A lone phenylalanine supplied the only aromatic side chain at a mostly helical binding site on a repressor protein from an unclassified Psychromonas. The binder was a 113-residue nanobody.

Target sequence: MLSIQIFEPSMCCSSGICGADIDPLLLAFSADVKWLSTQNITLERFNLAQQALDFAQTSNVSSFLEKHGVEGLPVLLVNTEIVLKGRYPTRQELASWCALTCSSSEVISPVKSSCCGA

Starting nanobody: DVQLVESGGGLVQPGGSLRLSCAASESIFRYNLMAWYRQGPGEQRELVAVITVDGNPEYADSVKGRFTISRDNAKNMVYLLMSNLRPEDTAVYYCNRFFGGPWGQGTQVTVSS

Predicted structure:
Amino acid sequence: MLSIQIFEPSMCCSSGICGADIDPLLLAFSADVKWLSTQNITLERFNLAQQALDFAQTSNVSSFLEKHGVEGLPVLLVNTEIVLKGRYPTRQELASWCALTCSSSEVISPVKSSCCGA
Amino acid sequence: DVQLVESGGGLVQPGGSLRLSCAASESIFRYNLMAWYRQGPGEQRELVAVITVDGNPEYADSVKGRFTISRDNAKNMVYLLMSNLRPEDTAVYYCNRFFGGPWGQGTQVTVSS
């Protein structure tokens, strides 16, 4: 089974809406999460403001944050491996991770397991 | 120089209570999640509790139901109320921003009969 998880910074507490414009890529990412749901793929989202314990208890995320601080968020994991740091993925990246694990498409460096459930 | 001051530790009997306090500089405290950690003899420092800017707490399983973290944003203070203490709670307790450094000296908590 494909596991896709993202550990996100606290959006409203430090400098998100309060101190900066909304990132267009974040808006696109939220739409992409909904798109994955229509493909029967659930991307689990962990928010620092509500799930801080999950950050501390996921060992590779915790180790990464000890070195880089919470400023290194977001961090995205596919099958428990960190594949993206410090930015949100594009839809193309998400599709690639899904396509690589779902079917025998052309991709060169696949992440393991299947993502194309019904 | 010293930007974190933990206090309130001491010797207590099993089942007892202690209230730890942490005074933090504004630069460490402001807009940050704050946390308490502890380090027992020969052990790695481990997370005990964390609290968001808005006051939402989370706890390690080993202390859930016994410890309460709180914060006073006006005074840049974080607290840890520890109740029903056990010998395994013996450690030096540190506060900091979540995933931050530098560290203070900590405050020793010893639970012994």
């Amino acid at each position: 089974m494909l596991s896709i998880q993202i550990f996100e910074p606290s959006m409203c507490c430090s400098s998100g809406i309060c101190g900066a414009d909304i990132d267009p890529l974040l808006l696109a990412f939220s739409a992409d999460v909904k798109w994955l749901s229509t493909q029967n793929i659930t991307l689990e989202r962990f928010n620092l403001a509500q799930q801080a314990l999950d950050f501390a208890q996921t060992s590779n995320v915790s180790s990464f944050l000890e070195k880089h601080g919470v400023e290194g968020l977001p961090v995205l994991l596919v099958n428990t491996e960190i594949v993206l740091k410090g930015r949100y993925p594009t839809r193309q990246e998400l599709a690639s991770w899904c396509a690589l694990t779902c079917s025998s498409s052309e991709v060169i460096s696949p992440v393991k397991s299947s993502c194309c459930g019904a | 120089d010293v930007q974190l001051v933990e206090s309130g530790g001491g010797l207590v009997q099993p089942g007892g209570s202690l209230r730890l306090s942490c005074a933090a500089s504004e630069s460490i405290f402001r807009y940050n999640l704050m946390a308490w950690y502890r380090q027992g003899p020969g052990e790695q420092r481990e997370l005990v509790a964390v609290i968001t800017v808005d006051g939402n707490p989370e706890y390690a399983d080993s202390v859930k139901g016994r410890f309460t973290i709180s914060r006073d944003n006006a005074k840049n203070m974080v607290y840890l109320l520890m109740s029903n203490l056990r010998p395994e709670d013996t450690a030096v307790y540190y506060c900091n921003r979540f995933f931050g450094g530098p560290w203070g000296q900590g405050t020793q908590v010893t639970v012994s009969s």

All structures were computed, and changes in binding reflect how a structure prediction model rated each interface, with nothing measured. Numbering is sequential along each chain, and swap positions always refer to the binder.

At the start, binder F98 and F99 in CDR3 flanked that phenylalanine, target F55. Binder R97 formed a salt bridge with target E71, while CDR2 lay along target A49 to L53.

The first variant swapped N to Y at position 56, a CDR2 residue with no steady target contact. Predicted binding was reduced, and no reliable pose emerged. The bulky ring may have fitted poorly, although the contacts did not establish a cause.

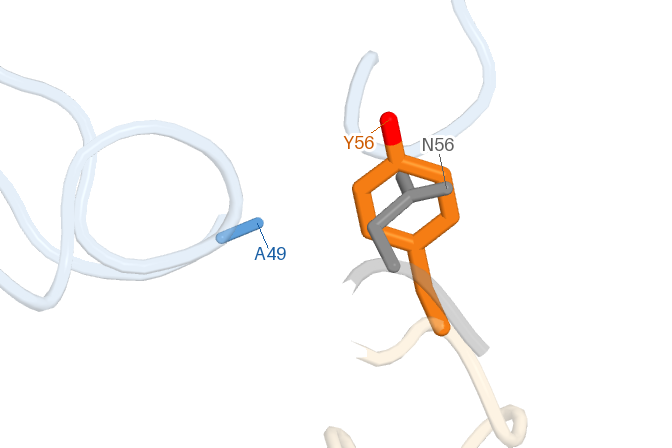
N to Y at position 56 near target A49, with the old side chain gray, the new one orange and the target blue. In every panel, a dashed line is a polar contact in that particular model; the text follows the consensus of the predictions, so the two can differ.

Three CDR2 swaps followed: V to T at position 50, V to L at 53 and N to A at 56. Only V50 had a steady partner, target A52. Predicted engagement faded, and the pose became uncertain. A hydroxyl may have suited that nonpolar contact poorly, but no swap was isolated.

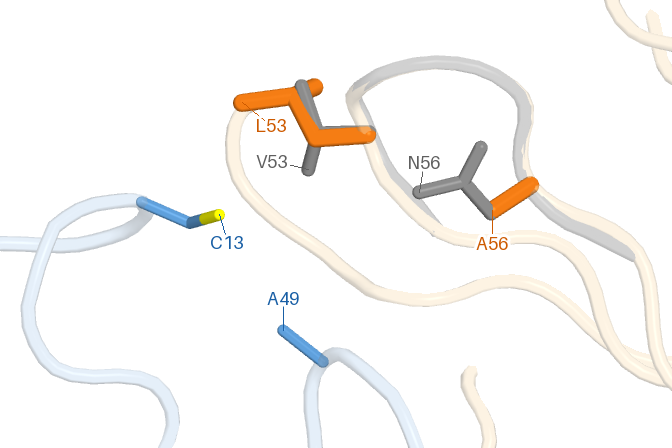
V to L at position 53 and N to A at 56, overlaid on the earlier pose, with target C13 and A49.

Next came Y to W at position 59 in CDR2, where the tyrosine had grazed target L53. Modelled binding was weakened, with no dependable placement. So marginal a contact offered little explanation.

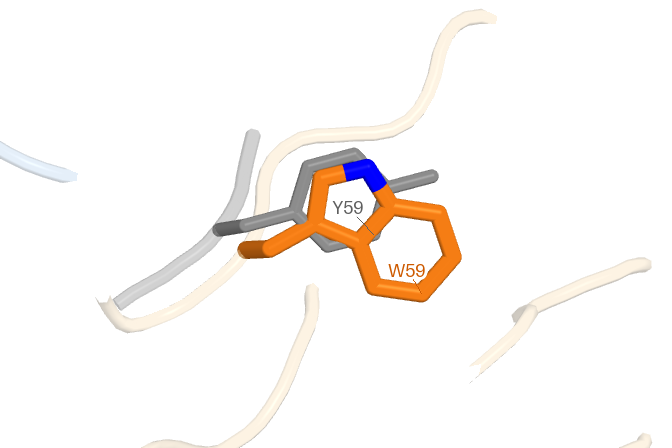
Y to W at position 59, with no target residue near enough to draw.

The swap of G to K at position 101 altered a CDR3 residue that had lacked a steady partner. It enhanced predicted affinity and became the running best. K101 hydrogen-bonded to the backbone of target E66, plausibly adding an anchor that outweighed binder F99's lost contacts with target F55 and V70.

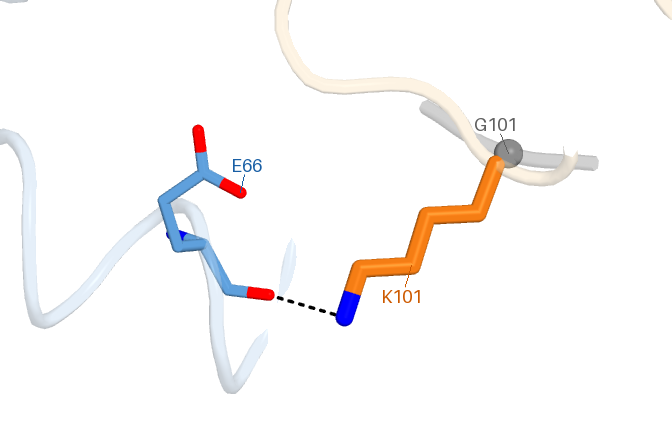
G to K at position 101, with target E66.

Another CDR3 variant carried F to R at position 98, whose ring had rested on target L48, A52, F55 and A56. Predicted binding fell sharply, leaving no credible pose. This nonpolar patch probably could not compensate for burying a charge.

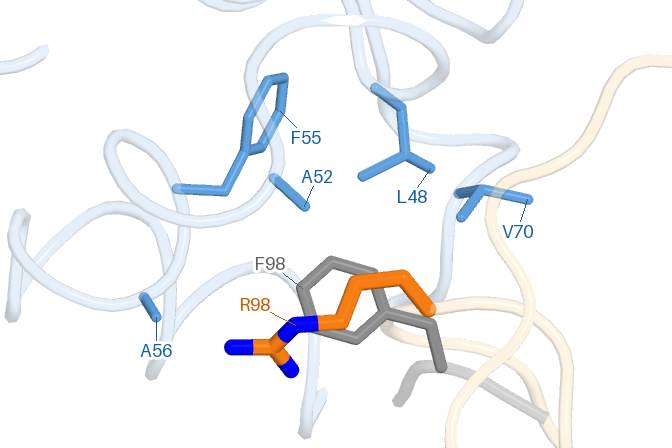
F to R at position 98, with target L48, A52, F55, A56 and V70.

In CDR2, T to S at position 52 was paired with N to K at 56. The threonine had packed against target A49, while the asparagine had no steady contact. Predicted engagement intensified, and both swaps joined the running best. S52 only brushed A49, but K56 lay against target Q50 and hydrogen-bonded to its backbone, and binder F99 regained target V70. Lysine's reach may have helped, though the swaps were not separated.

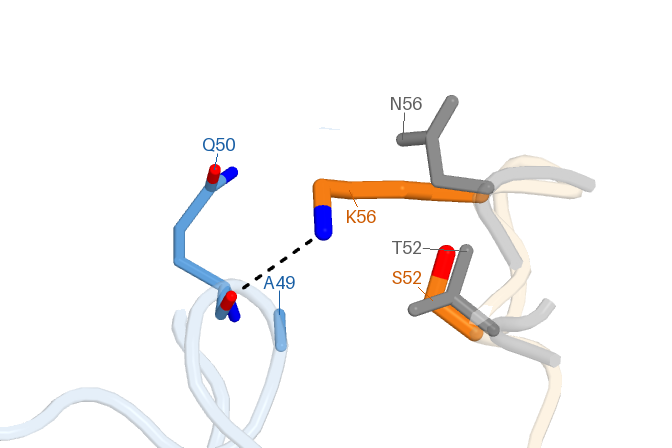
N to K at position 56 and T to S at 52, with target A49 and Q50.

The next variant combined L to F at position 33 in CDR1, R to K at 97 and F to Y at 98. These residues had met target L48, E71 and the nonpolar patch, respectively. Modelled binding was greatly weakened. F33 added target A49, and Y98 hydrogen-bonded to the backbone of target A52 and reached V70, but left F55 and A56. K97 lost the salt bridge, and binder F99 lost target V70. The losses apparently outweighed the gains, suggesting that retaining charge or aromaticity was not enough.

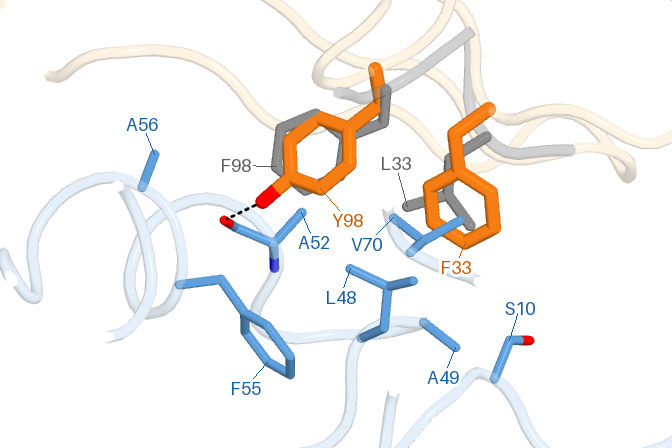
F to Y at position 98 and L to F at 33, with target S10, L48, A49, A52, F55, A56 and V70.

R to S at position 30 and Y to G at 31, both in CDR1, accompanied D to G at 54 in CDR2. Only D54 had touched the target, faintly, at C13. The set was roughly neutral for predicted affinity and was not kept. None of the replacements made a steady contact, consistent with peripheral positions.

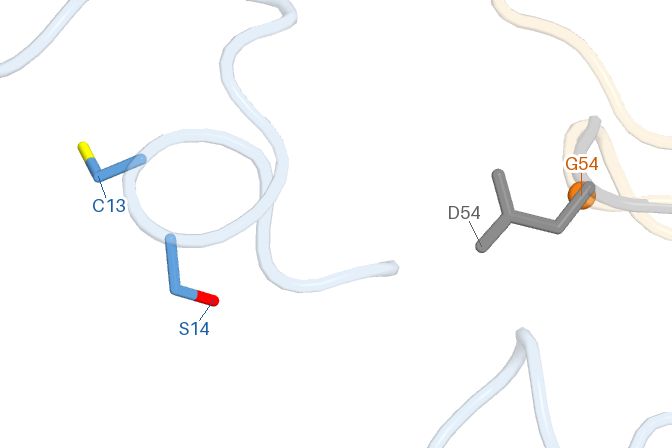
D to G at position 54, with target C13 and S14.

L to M at position 33 came with E to A at 58 and F to Y at 99. L33 had touched target L48. E58 had lain along target Q51 to L53, hydrogen-bonding to the backbone of A52 and L53, and F99 had contacted target A56, S62, L65, E66 and V70. Predicted binding dropped steeply. M33 added target A49, but the alanine at 58 kept only L53. Y99 hydrogen-bonded to target S62 while leaving A56 and V70, and binder K56 lost its hydrogen bond. Losing both backbone anchoring and nonpolar packing was a likely cause.

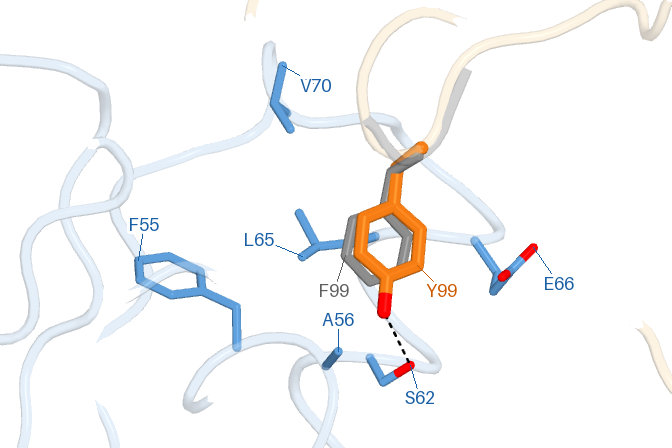
F to Y at position 99, with target F55, A56, S62, L65, E66 and V70.

L to I at position 33, which had touched target L48, was tried with E to R at the backbone-binding position 58. Predicted engagement faded markedly, and no pose was well supported. A carboxylate can accept hydrogen bonds from backbone NH groups, a role arginine probably could not fill, though isoleucine may also have contributed.

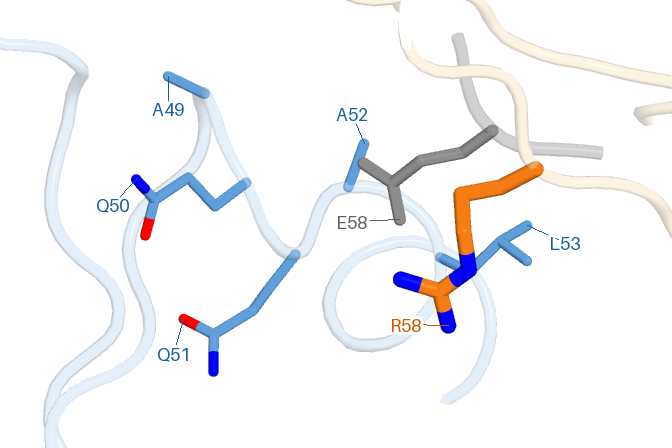
E to R at position 58, with target A49 through L53.

Y to G at position 31 and D to G at 54 returned, now with P to A at 57 in CDR2. Their only contact had been D54's glancing one with target C13. Modelled binding improved, making this the running best. None of the new residues held the target, but binder S52 settled onto target A49, while K56 lost its hydrogen bond. Greater loop freedom may have helped, although the contacts did not explain the gain.

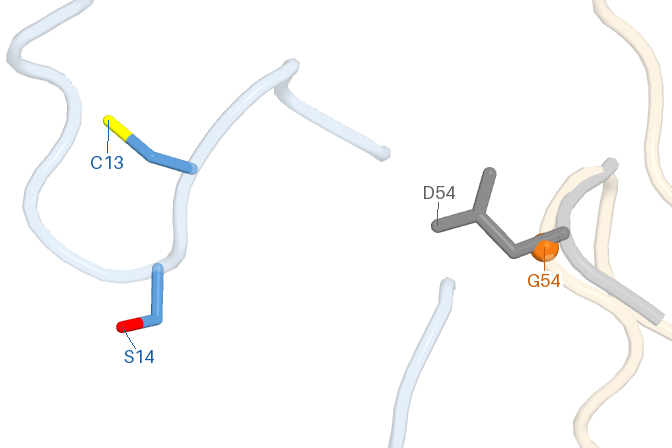
D to G at position 54, with target C13 and S14.

A further variant carried L to Q at position 33, E to Y at 58 and F to M at 98. L33 had covered target L48 and A49, E58 had gripped the target backbone, and F98 had covered target L48, A52 and A56. The swaps greatly reduced predicted affinity and left the pose unresolved. Disturbing nonpolar packing and hydrogen bonds together was probably too costly.

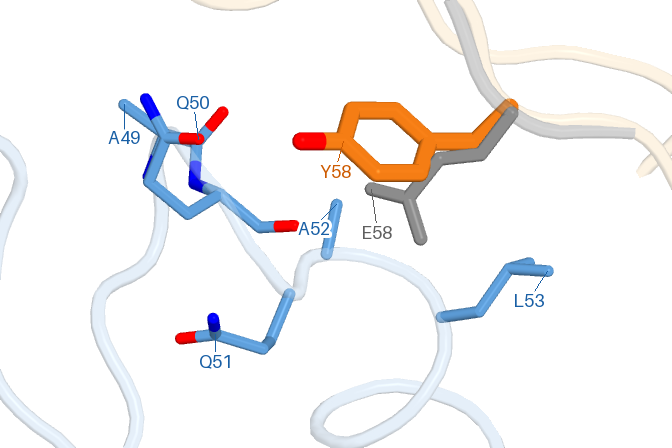
E to Y at position 58, overlaid on the earlier pose, with target A49 through L53.

K to S at position 56 and R to Y at 97 replaced the partners of target Q50 and E71. Predicted binding was much reduced. The serine merely skimmed target A49 and Q50, and Y97 found no steady partner. Binder F98 regained target F55, but E58 stopped packing against target A52 and F99 left V70. The missing salt bridge and shorter reach at 56 could both have mattered.

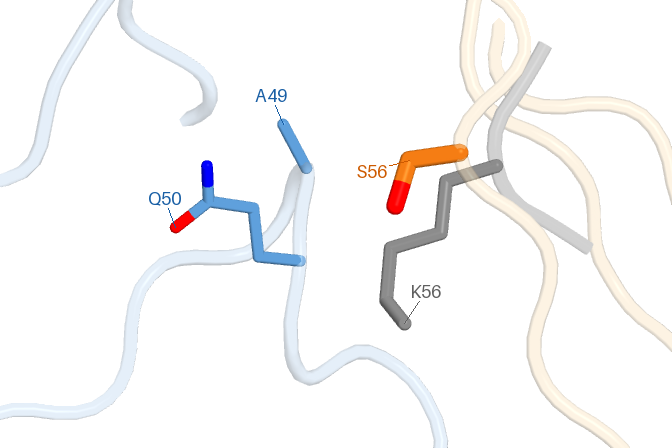
K to S at position 56, with target A49 and Q50.

F to V at position 99 shortened the side chain that had spanned target A56, S62, L65, E66 and V70. Predicted engagement faded sharply, without a convincing pose. Valine, though nonpolar, was probably too small to bridge that surface.

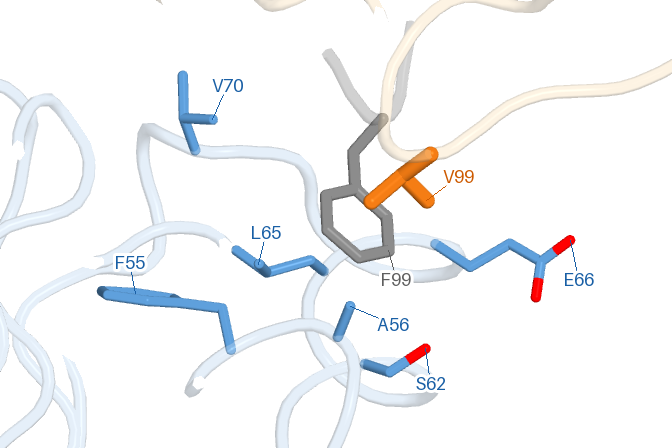
F to V at position 99, with target F55, A56, S62, L65, E66 and V70.

F to S at position 99 replaced the same ring and its contacts with a small polar group. Modelled binding was severely weakened, and placement was again unreliable. Serine presumably lacked the necessary bulk and hydrophobicity.

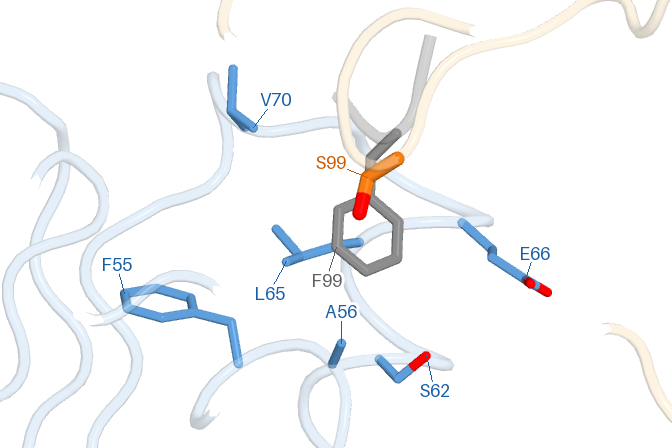
F to S at position 99, with target F55, A56, S62, L65, E66 and V70.

S to T at position 52, beside target A49, was combined with F to E at 99, the ring against target L65 and its neighbors. The pair greatly reduced predicted affinity and gave no trustworthy pose. Threonine had been accommodated in earlier designs, so the likelier problem was a carboxylate facing nonpolar residues and target E66.

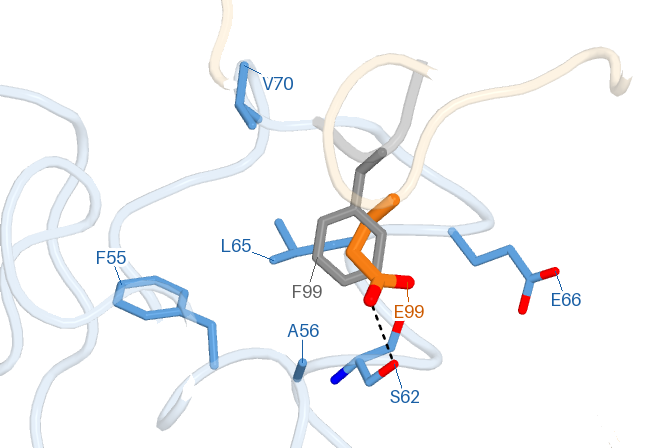
F to E at position 99, with target F55, A56, S62, L65, E66 and V70.

E to Y at position 58 and R to H at 97 changed the partners of the target's A52 and L53 backbone and of its E71. Predicted binding fell heavily, with no settled pose. Tyrosine lacks a carboxylate and histidine is short and mostly neutral, so both polar anchors were probably compromised.

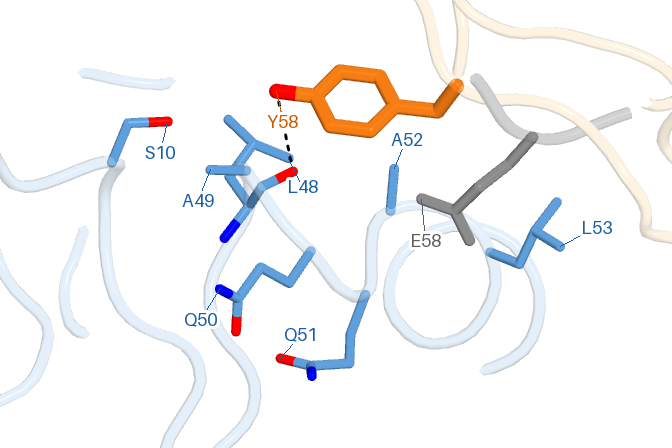
E to Y at position 58, with target S10 and L48 through L53.

The best design overall carried Y to G at position 31, T to S at 52, D to G at 54, N to K at 56, P to A at 57 and G to K at 101. Its predicted binding far exceeded that of the start, with moderate confidence in the interface.

Final nanobody: DVQLVESGGGLVQPGGSLRLSCAASESIFRGNLMAWYRQGPGEQRELVAVISVGGKAEYADSVKGRFTISRDNAKNMVYLLMSNLRPEDTAVYYCNRFFGKPWGQGTQVTVSS

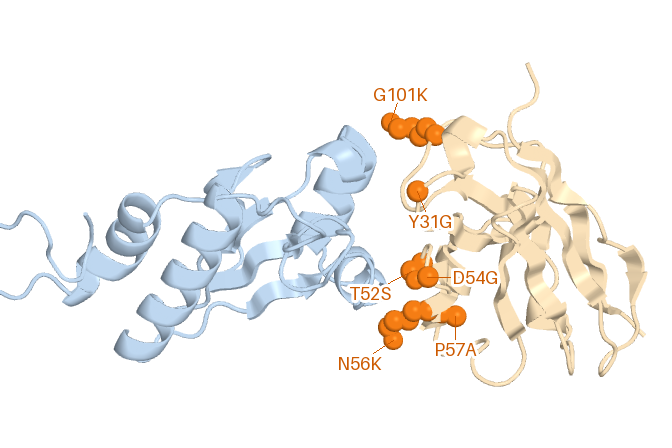
The final complex, with the target pale blue, the binder pale orange and side chains that differ from the start as orange spheres.

The predictions favored phenylalanine at binder position 98, over target L48, A52 and A56, and at 99, against target A56, L65 and V70. Lysine at 101 helped, reaching the backbone of target E66. They also favored keeping glutamate at 58 for the target's A52 and L53 backbone and arginine at 97 for target E71, although these were only changed alongside other positions. Binder L33, V50, S52 and K56 completed the interface along target L48 to A52, with their individual contributions unresolved. The changes to avoid, by these predictions, were a positive charge at 98, small or polar side chains at 99, bulkier aromatics at 56 or 59, and combinations that gave up the backbone hydrogen bonds at 58 or the salt bridge at 97.